The starting design is a 73-residue minibinder, a long N-terminal loop followed by three helices, set against a gp53-like domain-containing protein from Enterobacteriaceae. Every structure and binding outcome here comes from a model's prediction, with nothing measured at the bench.

The target sequence, possibly a single domain of that protein: LAAASGVLSNSGWAKFPLIGGITLIAQWGRWEGGVTSTTYKCDITFPVVFPAACFGVYSSAGVRASDYDYVPVYRTLRQAVSIGYPTKTGVNAQFFLDDTLPGNSRMFTWFAIGY

The starting binder: LLDFDIEFPDRSSDPNPGGVANERFIEENPASFKELMEAFAEFLEGGDPESQRRFVRALVKFMRDFAEFYRRQ

Predicted complex (target, then binder):
């Protein structure tokens, strides 16, 4: 049987060949950027293309490490990320914030599976 | 990576069968998903060899369990 392979980096992927010629694929990454409104669209492009389909994308939200000097603001920050319907190459995401805090720097991590 | 010897049935005639199975798998196995996401967060935060190994272990387990769940559907 073919061995699993992948790239284990901050934006990476892993392929799991199964019996019958199907390969399950996991992908992950981190979106970082400036968010200038309380509702802000952001796009995710997967490191590799799912040949057949993406089953789903999951996320969690945070702040960039470079913003840690604003620790009190970080502790009171409220934010959410919604994930749209994924394609083989990516998915649209959207931030929702209580406000646009100083620095306007945001990040979220995402995880996708498919084949 | 570990031996990943599981047949994954081709049900491509069903509309998005992998997506429905994935949602159901997570709903029925919240602890398995939680373990993966915790290991993922540690991996991204630290990036050290031990956190990398824990993430890979959790990932392999999650993907194997999902494939087996899908096979039983």
């Amino acid at each position: 049987l073919a061995a699993a392979s992948g790239v284990l980096s901050n934006s990476g992927w892993a392929k799991f060949p199964l019996i019958g010629g199907i390969t399950l694929i996991a992908q992950w990454g981190r979106w970082e950027g400036g968010v200038t409104s309380t509702t802000y669209k952001c796009d995710i492009t997967f490191p590799v293309v799912f040949p057949a389909a993406c089953f789903g994308v999951y996320s969690s939200a945070g702040v960039r490490a470079s913003d840690y000097d604003y620790v009190p603001v970080y502790r009171t920050l409220r934010q959410a990320v919604s994930i749209g319907y994924p394609t083989k190459t990516g998915v649209n995401a959207q931030f929702f914030l209580d406000d646009t805090l100083p620095g306007n720097s945001r990040m979220f991590t995402w995880f996708a599976i498919g084949y | 990576l570990l031996d990943f010897d599981i047949e994954f049935p081709d049900r491509s005639s069903d509309p998005n069968p992998g997506g429905v199975a994935n949602e159901r798998f997570i709903e029925e196995n919240p602890a398995s998903f939680k373990e993966l996401m915790e290991a993922f967060a540690e991996f991204l935060e630290g990036g050290d060899p031990e956190s990398q190994r824990r993430f890979v272990r959790a990932l392999v387990k999650f993907m194997r369990d999902f494939a087996e769940f899908y096979r039983r559907q």

Helices 2 and 3 cover a largely hydrophobic face of the target's strands, including Phe16, Leu24, Trp28 and Phe111. Helix 1 lies by the target's Phe55 and Tyr58, and the binder's loop runs past the target's Leu18 and Ile19. Each variant is compared with the baseline, the best design so far.

## Positions 1 and 4

What happens with glutamine in place of the binder's Leu1 and methionine in place of Phe4? Predicted affinity decreases. In the baseline, Leu1 touches the target's Ala4 and Phe16, and Phe4 touches its Phe16 and Leu18. The variant cannot be placed reliably. Less hydrophobic cover is a possible cause, but the two replacements cannot be judged apart.

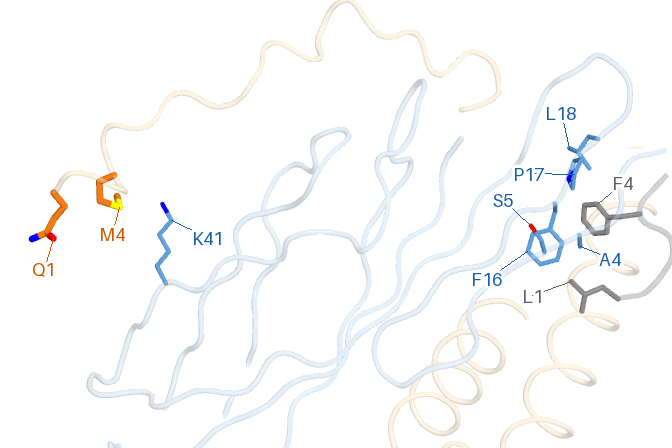
Glutamine for Leu1 and methionine for Phe4, laid onto the earlier pose near the target's Phe16 and Leu18, with old side chains gray, new ones orange and target residues blue. Each close-up shows one of several predicted models, with close polar atoms joined by dashes; some don't hold up in repeat predictions, and the text doesn't count them.

## Positions 18 and 33

How does the binder fare with leucine in place of Gly18 and tryptophan in place of Phe33? Predicted affinity increases greatly, and this pair enters the baseline. Glycine, lacking a side chain, only grazes the target's Phe55, whereas leucine reaches Ile22, Phe55 and Tyr115. Trp33 keeps the contact with the target's Tyr58.

The binder also resettles: its Asn16 hydrogen-bonds to the target's Tyr115, Phe40 meets Phe111 and Phe43 meets Trp28, while Leu1 and Phe4 leave the target's Phe16. Filling the space beside helix 1 plausibly helps, though neither replacement can claim the gain alone.

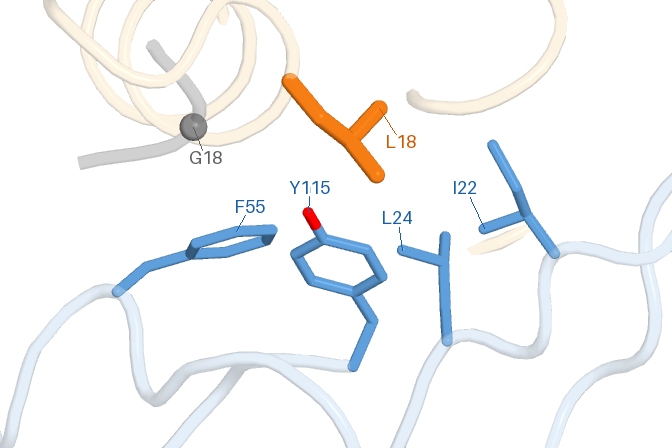
Leucine in place of Gly18, with the target's Ile22, Leu24, Phe55 and Tyr115.

## Position 18

Can methionine serve in place of the binder's Leu18? The change is computed to be unfavorable. Both side chains touch the target's Ile22, Phe55 and Tyr115, so the contacts do not explain the difference. Perhaps the more flexible methionine pays more to hold still.

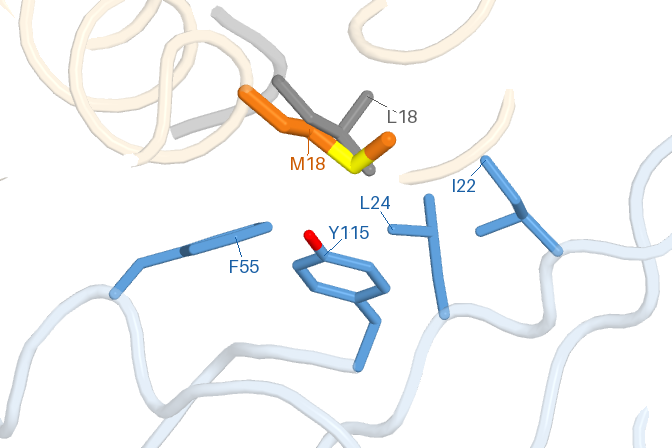
Methionine in place of the binder's Leu18, beside the target's Ile22, Phe55 and Tyr115.

## Position 59

What about alanine in place of Leu59, in helix 3? Predicted affinity decreases sharply. Leucine rests against the target's Phe16 and Ala26, and with alanine the model finds no trustworthy binding arrangement. A lone methyl group probably fits this hydrophobic site poorly, leaving a hollow.

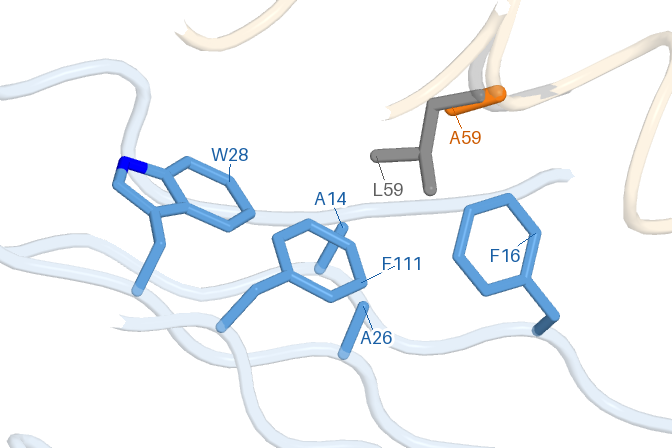
Alanine in place of Leu59, laid onto the earlier pose near the target's Phe16, Ala26 and Trp28.

## Positions 7 and 55

What follows from methionine in place of Glu7 together with asparagine in place of the binder's Phe55? The pair is computed to be strongly unfavorable, and the binder's placement becomes uncertain. Glu7, in the loop, only brushes the target's Tyr85 and Asn92, while the phenylalanine, in helix 3, lies against its Leu8, Trp28 and Phe111. Losing that ring is the likelier cause, although this variant does not isolate it.

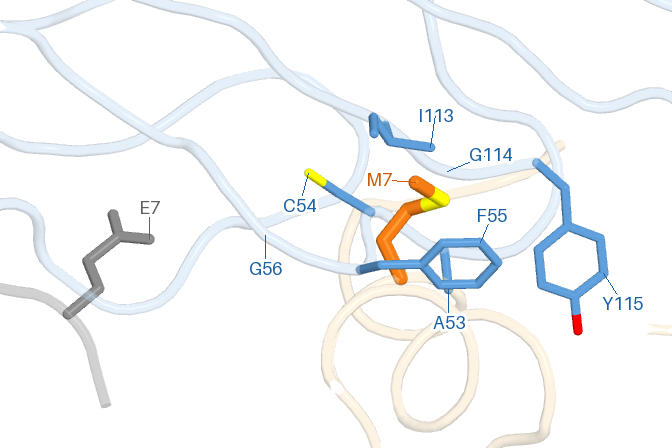
Methionine in place of Glu7, laid onto the earlier pose near the target's Phe55, Ile113 and Tyr115.

## Position 66

Does methionine work in place of Phe66? Predicted affinity decreases steeply. This ring in helix 3 covers the target's Leu24, and the variant has no dependable position on the target. Methionine is hydrophobic too, which suggests that the site needs the ring's breadth or rigidity.

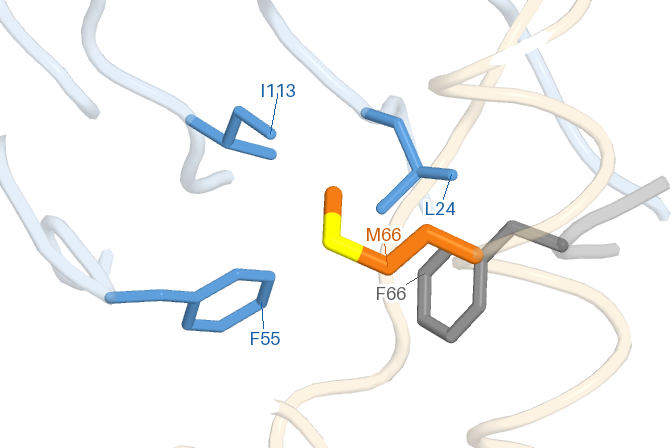
Methionine in place of Phe66, laid onto the earlier pose by the target's Leu24, Phe55 and Ile113.

## Position 5

What does serine do in place of the loop's Asp5? It is computed to be unfavorable. Aspartate forms a salt bridge with the target's Lys41, whereas neutral serine keeps no lasting contact. The hydrogen bond from the binder's Asn16 to the target's Tyr115 also disappears. Something about aspartate seems to suit this loop, though it need not be that particular charge pair.

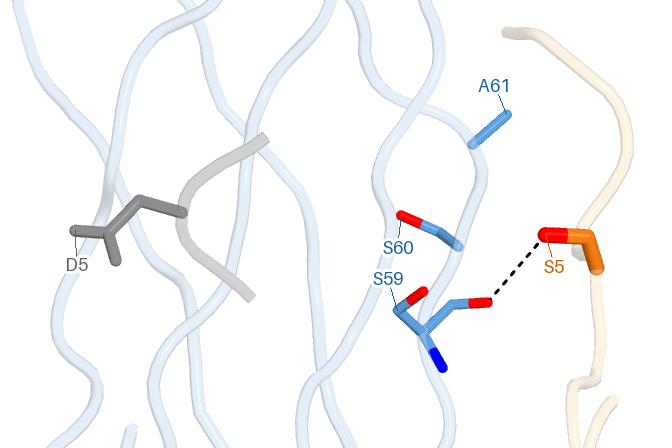
Serine in place of Asp5, with the old binder laid onto the new pose, near the target's Ser59, Ser60 and Ala61.

## Position 59 again

And tryptophan in place of Leu59? The replacement is computed to be highly unfavorable. Leucine's contacts with the target's Phe16 and Ala26 give way to a complex the model cannot settle. With both alanine and tryptophan faring so poorly, the inference is a snug site that needs filling but has little room to spare.

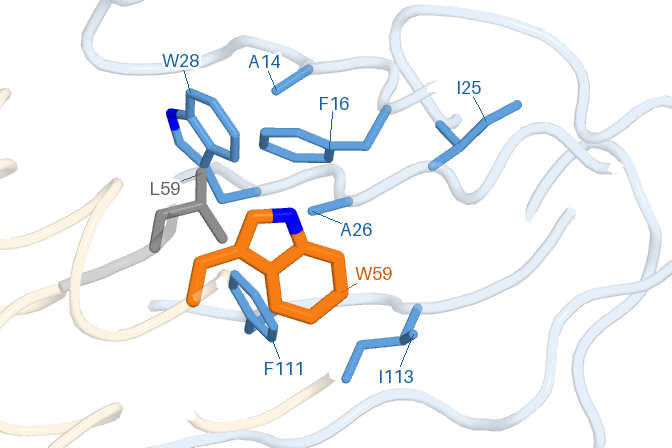
Tryptophan in place of Leu59, among the target's Phe16, Ala26, Trp28 and Phe111.

## Position 52

How does arginine do in place of Gln52, in helix 3? Predicted affinity increases, and Arg52 joins the baseline. Both residues lie against the target's Leu8, and no new salt bridge appears. The binder moves, returning its Leu1 to the target's Ala4 and its Phe4 to the target's Phe16 and Leu18, while Asn16 loses its hydrogen bond to Tyr115. Arginine's long stem may suit Leu8, but the local contact does not account for the gain.

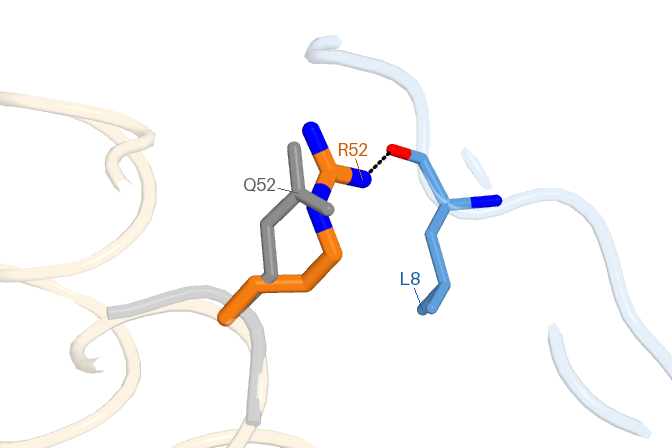
Arginine in place of Gln52, next to the target's Leu8.

## Position 55

Can histidine stand in place of the binder's Phe55? Predicted affinity decreases by a wide margin. Phenylalanine nestles among the target's Leu8, Trp28 and Phe111, while the histidine variant yields no credible docking. Histidine is aromatic but smaller and more polar, so a ring alone seems insufficient here.

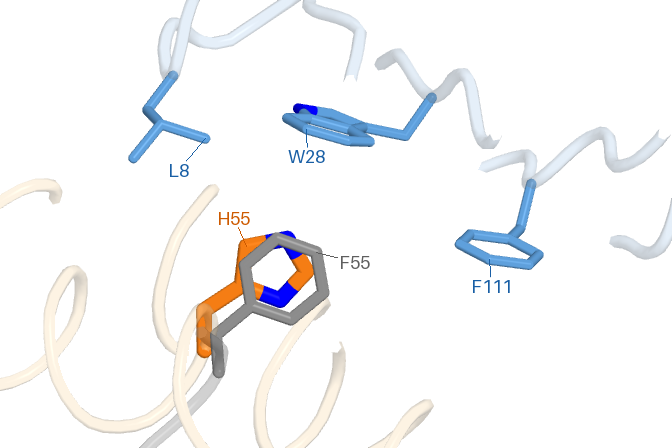
Histidine in place of the binder's Phe55, with the target's Leu8, Trp28 and Phe111.

## Position 45

What comes of aspartate in place of Glu45, in helix 2? Predicted affinity is essentially unchanged, and the baseline keeps glutamate. Glutamate skims the target's Arg30, and aspartate skims Arg64 instead. Elsewhere the binder's Met63 gains the target's Ile113, while the binder's Leu1 and Leu18 lose Ala4 and Ile22. With the charge preserved and the contact so light, length appears to matter little.

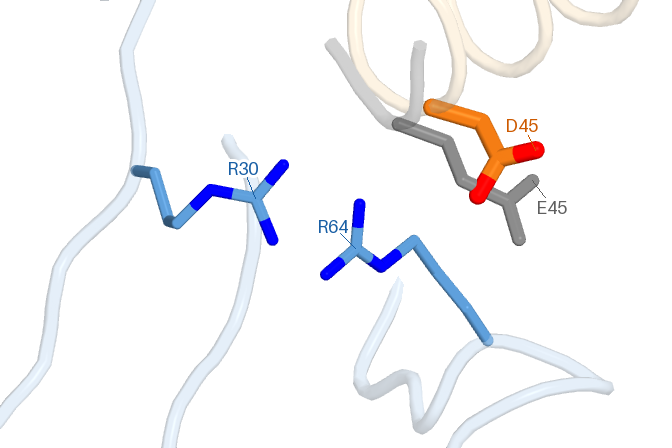
Aspartate in place of Glu45, with the target's Arg30 and Arg64.

## Position 26

What if valine goes in place of Ile26, in helix 1? This is computed to be very unfavorable. Isoleucine only just reaches the target's Tyr58, and valine, one carbon smaller, holds no consistent contact. The binder's Ile6 and Phe8 lose backbone hydrogen bonds to the target's Ile19, and Leu59 leaves Ala26, although Met63 gains Ile113. So faint a local contact hardly explains the size of the effect; Ile26 may also help hold the helices in position.

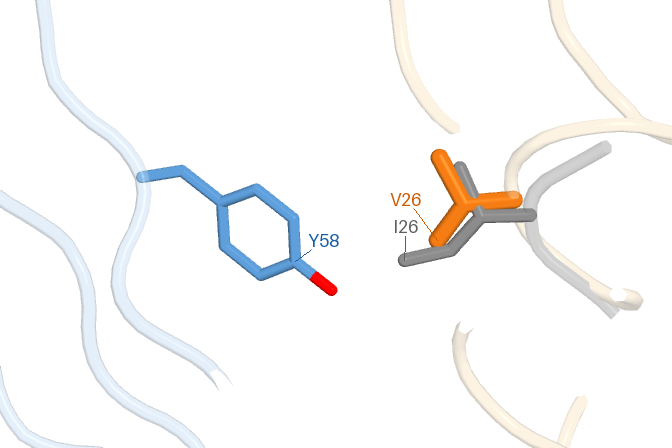
Valine in place of Ile26, beside the target's Tyr58.

## Position 5 again

How about leucine in place of Asp5? Predicted affinity decreases. In this baseline, aspartate touches the target's Leu1, and the leucine replacing it finds no regular partner. The binder shifts, and its Leu1, Phe4 and Ile6 lose the target's Ala4, Phe16 and Ile19, respectively. Aspartate outperforms serine and leucine despite its own changing partners, so it may act through the loop's shape.

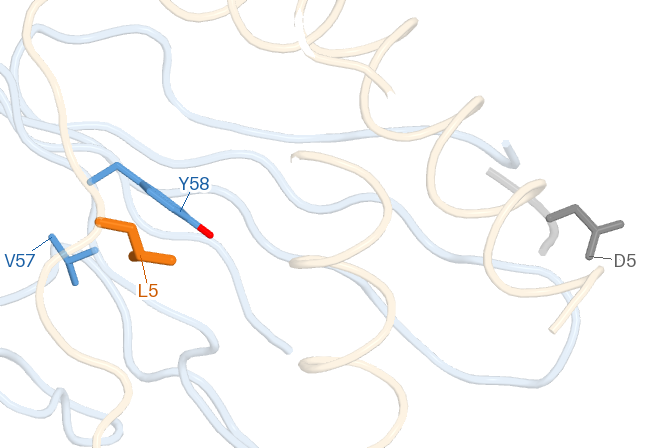
Leucine in place of Asp5, with the old binder laid onto the new pose, near the target's Val57 and Tyr58.

## Position 55 again

What does methionine give in place of the binder's Phe55? It gives a large decrease in predicted affinity. The ring's contacts with the target's Leu8, Trp28 and Phe111 are replaced by an unresolved binding mode. Methionine keeps the hydrophobicity and histidine keeps a ring, so the site apparently wants both at once.

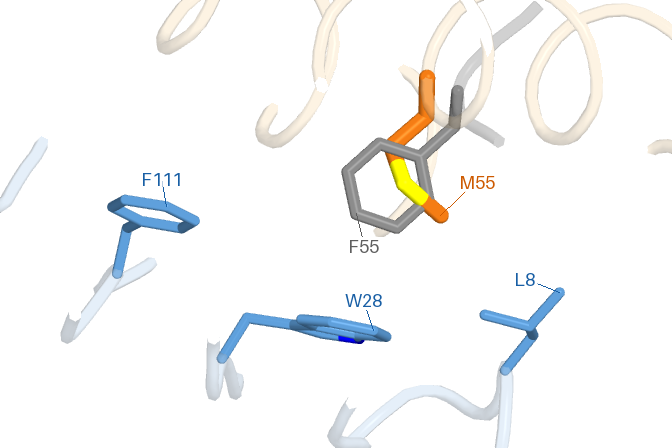
Methionine in place of the binder's Phe55, by the target's Leu8, Trp28 and Phe111.

## Position 1

Does isoleucine in place of the binder's Leu1 make a difference? Predicted affinity stays about level, and the baseline stands. Leucine touches the target's Ala4, whereas isoleucine has no stable contact. As the binder repositions, Phe4 leaves the target's Phe16 and Leu18, and Ile6 loses its backbone hydrogen bond to Ile19. These loop contacts seem dispensable, which cautions against blaming their loss in other variants.

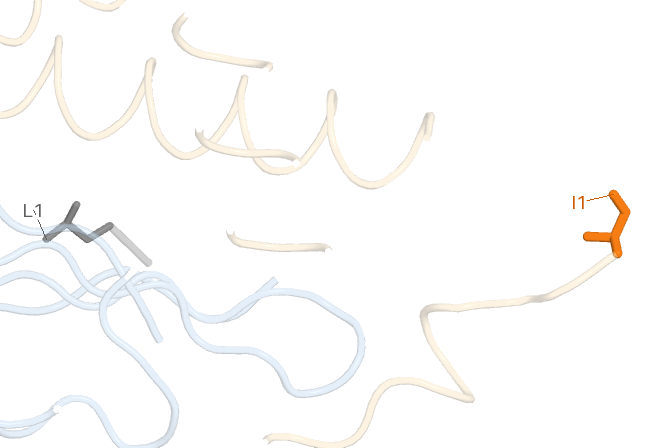
Isoleucine in place of the binder's Leu1, with the old binder laid onto the new pose and no target residue near enough to draw.

## Positions 4 and 5

What results from valine in place of Phe4 and glutamate in place of Asp5? Together they are computed to be unfavorable. Position 4 trades the target's Phe16 and Leu18 for a glancing touch on Tyr58, and position 5 loses the target's Leu1. The binder sits differently, with further loop contacts gone, including that of Phe8 with the target's Leu18. Either the smaller hydrophobe or the longer acid could be responsible.

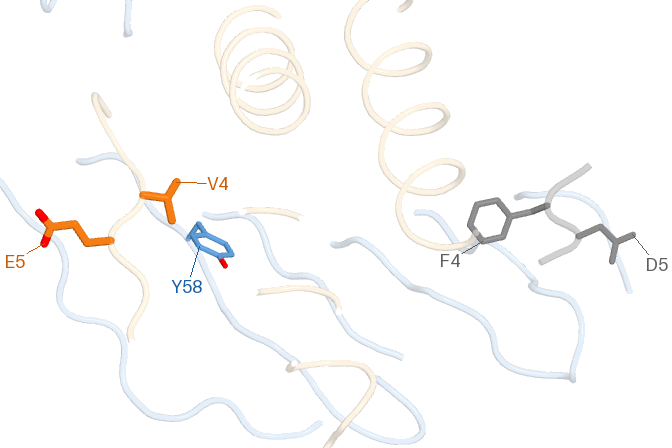
Valine for Phe4 and glutamate for Asp5, with the old binder laid onto the new pose, near the target's Tyr58.

## Position 8

How does leucine behave in place of the loop's Phe8? The exchange is computed to be roughly neutral and is not carried forward. Both side chains meet the target's Leu18 and Ile22, though the backbone hydrogen bond to Ile19 is lost. A sizable hydrophobic group appears to be enough here.

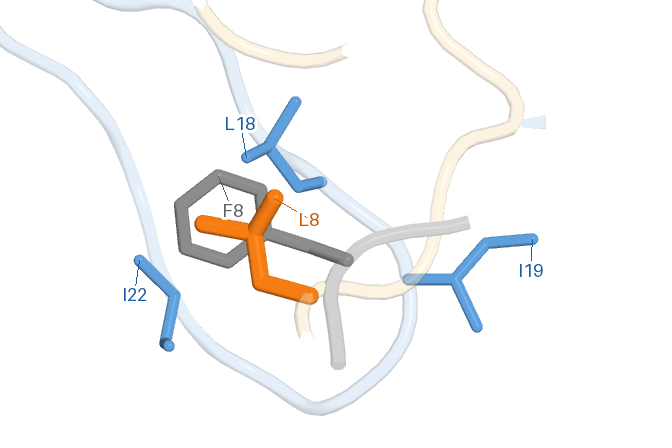
Leucine in place of Phe8, with the target's Leu18, Ile19 and Ile22.

## Positions 1 and 43

What happens with isoleucine in place of the binder's Leu1 and alanine in place of Phe43? Predicted affinity decreases severely, leaving the binder's location in doubt. In the baseline, Leu1 touches the target's Ala4, and Phe43, in helix 2, covers its Leu8 and Trp28. Since isoleucine alone changes little on this same baseline, removing the Phe43 ring is the probable cause.

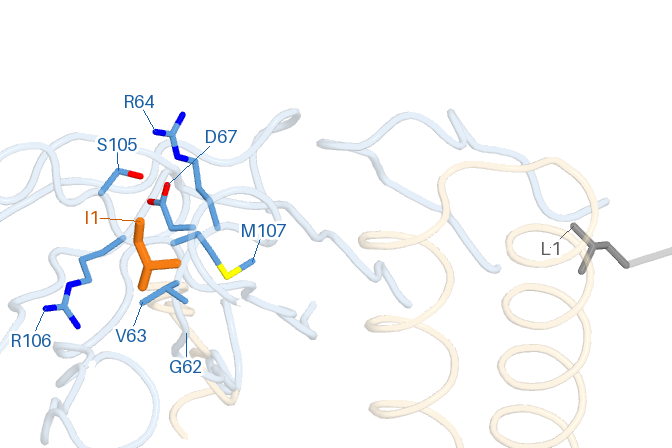
Isoleucine in place of the binder's Leu1, laid onto the earlier pose near the target's Val63, Arg64 and Arg106.

## Position 40

What is the effect of leucine in place of Phe40, in helix 2? It is computed to be favorable, and Leu40 enters the baseline. Leucine keeps the target's Trp28, Thr109 and Phe111 but gives up Trp110. The binder's Trp33 gains the target's Phe111, Leu44 gains Gly29 and Met63 gains Ile113, while the binder's Leu18, Phe43 and Phe55 lose Ile22, Trp28 and Phe111, respectively. The smaller side chain may let the helices seat more comfortably.

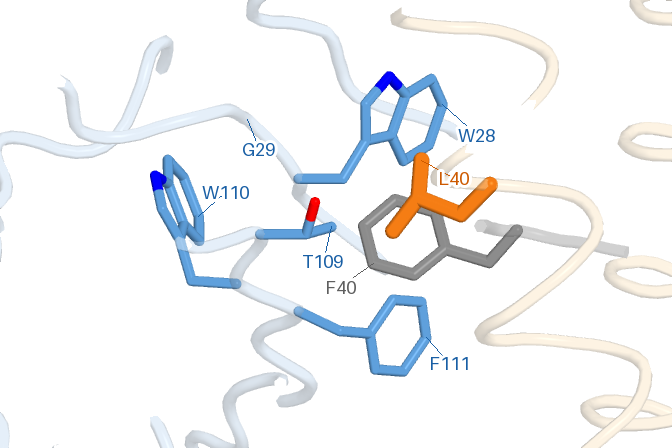
Leucine in place of Phe40, with the target's Trp28, Thr109, Trp110 and Phe111.

## What the target wants

That variant is the best overall, with Leu18, Trp33, Leu40 and Arg52 carried forward. Its modelled interface is confident, and its predicted affinity is far above that of the starting design.

The final sequence: LLDFDIEFPDRSSDPNPLGVANERFIEENPASWKELMEALAEFLEGGDPESRRRFVRALVKFMRDFAEFYRRQ

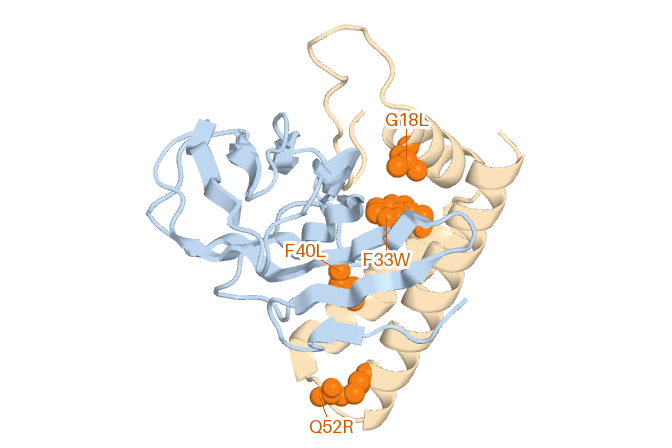
The whole final complex, target pale blue and binder pale orange, with side chains that differ from the start as orange spheres.

The predictions favor well-fitted hydrophobic side chains across the target's strands. In helix 3, that means phenylalanine at 55 against the target's Leu8 and Trp28, leucine at 59 against Phe16, Trp28 and Phe111, and phenylalanine at 66 against Leu24. In helix 2, they favor leucine at 40 over the target's Trp28 and Phe111, and probably a ring at 43 beside Leu8. In helix 1, they favor leucine at 18 by the target's Phe55 and Tyr115, and isoleucine at 26 by Tyr58. Trp33 also meets Tyr58, but is never tested alone.

The binder's Leu36, Met37, Leu44, Val56 and Met63 add untested hydrophobic contacts. Polar contacts are sparse: Asn22 hydrogen-bonds to the target's Tyr58, and Glu45 pairs with its Arg30. Arg52 and Asp5 are preferred for less clear reasons, since neither holds a firm contact in the final model, while positions 1, 8 and 45 tolerate conservative replacements.

Above all, the predictions favor avoiding a much smaller or larger residue at the binder's position 59, a polar one at 55, a shortened one at 26 or 43, and flexible methionine at 18, 55 or 66.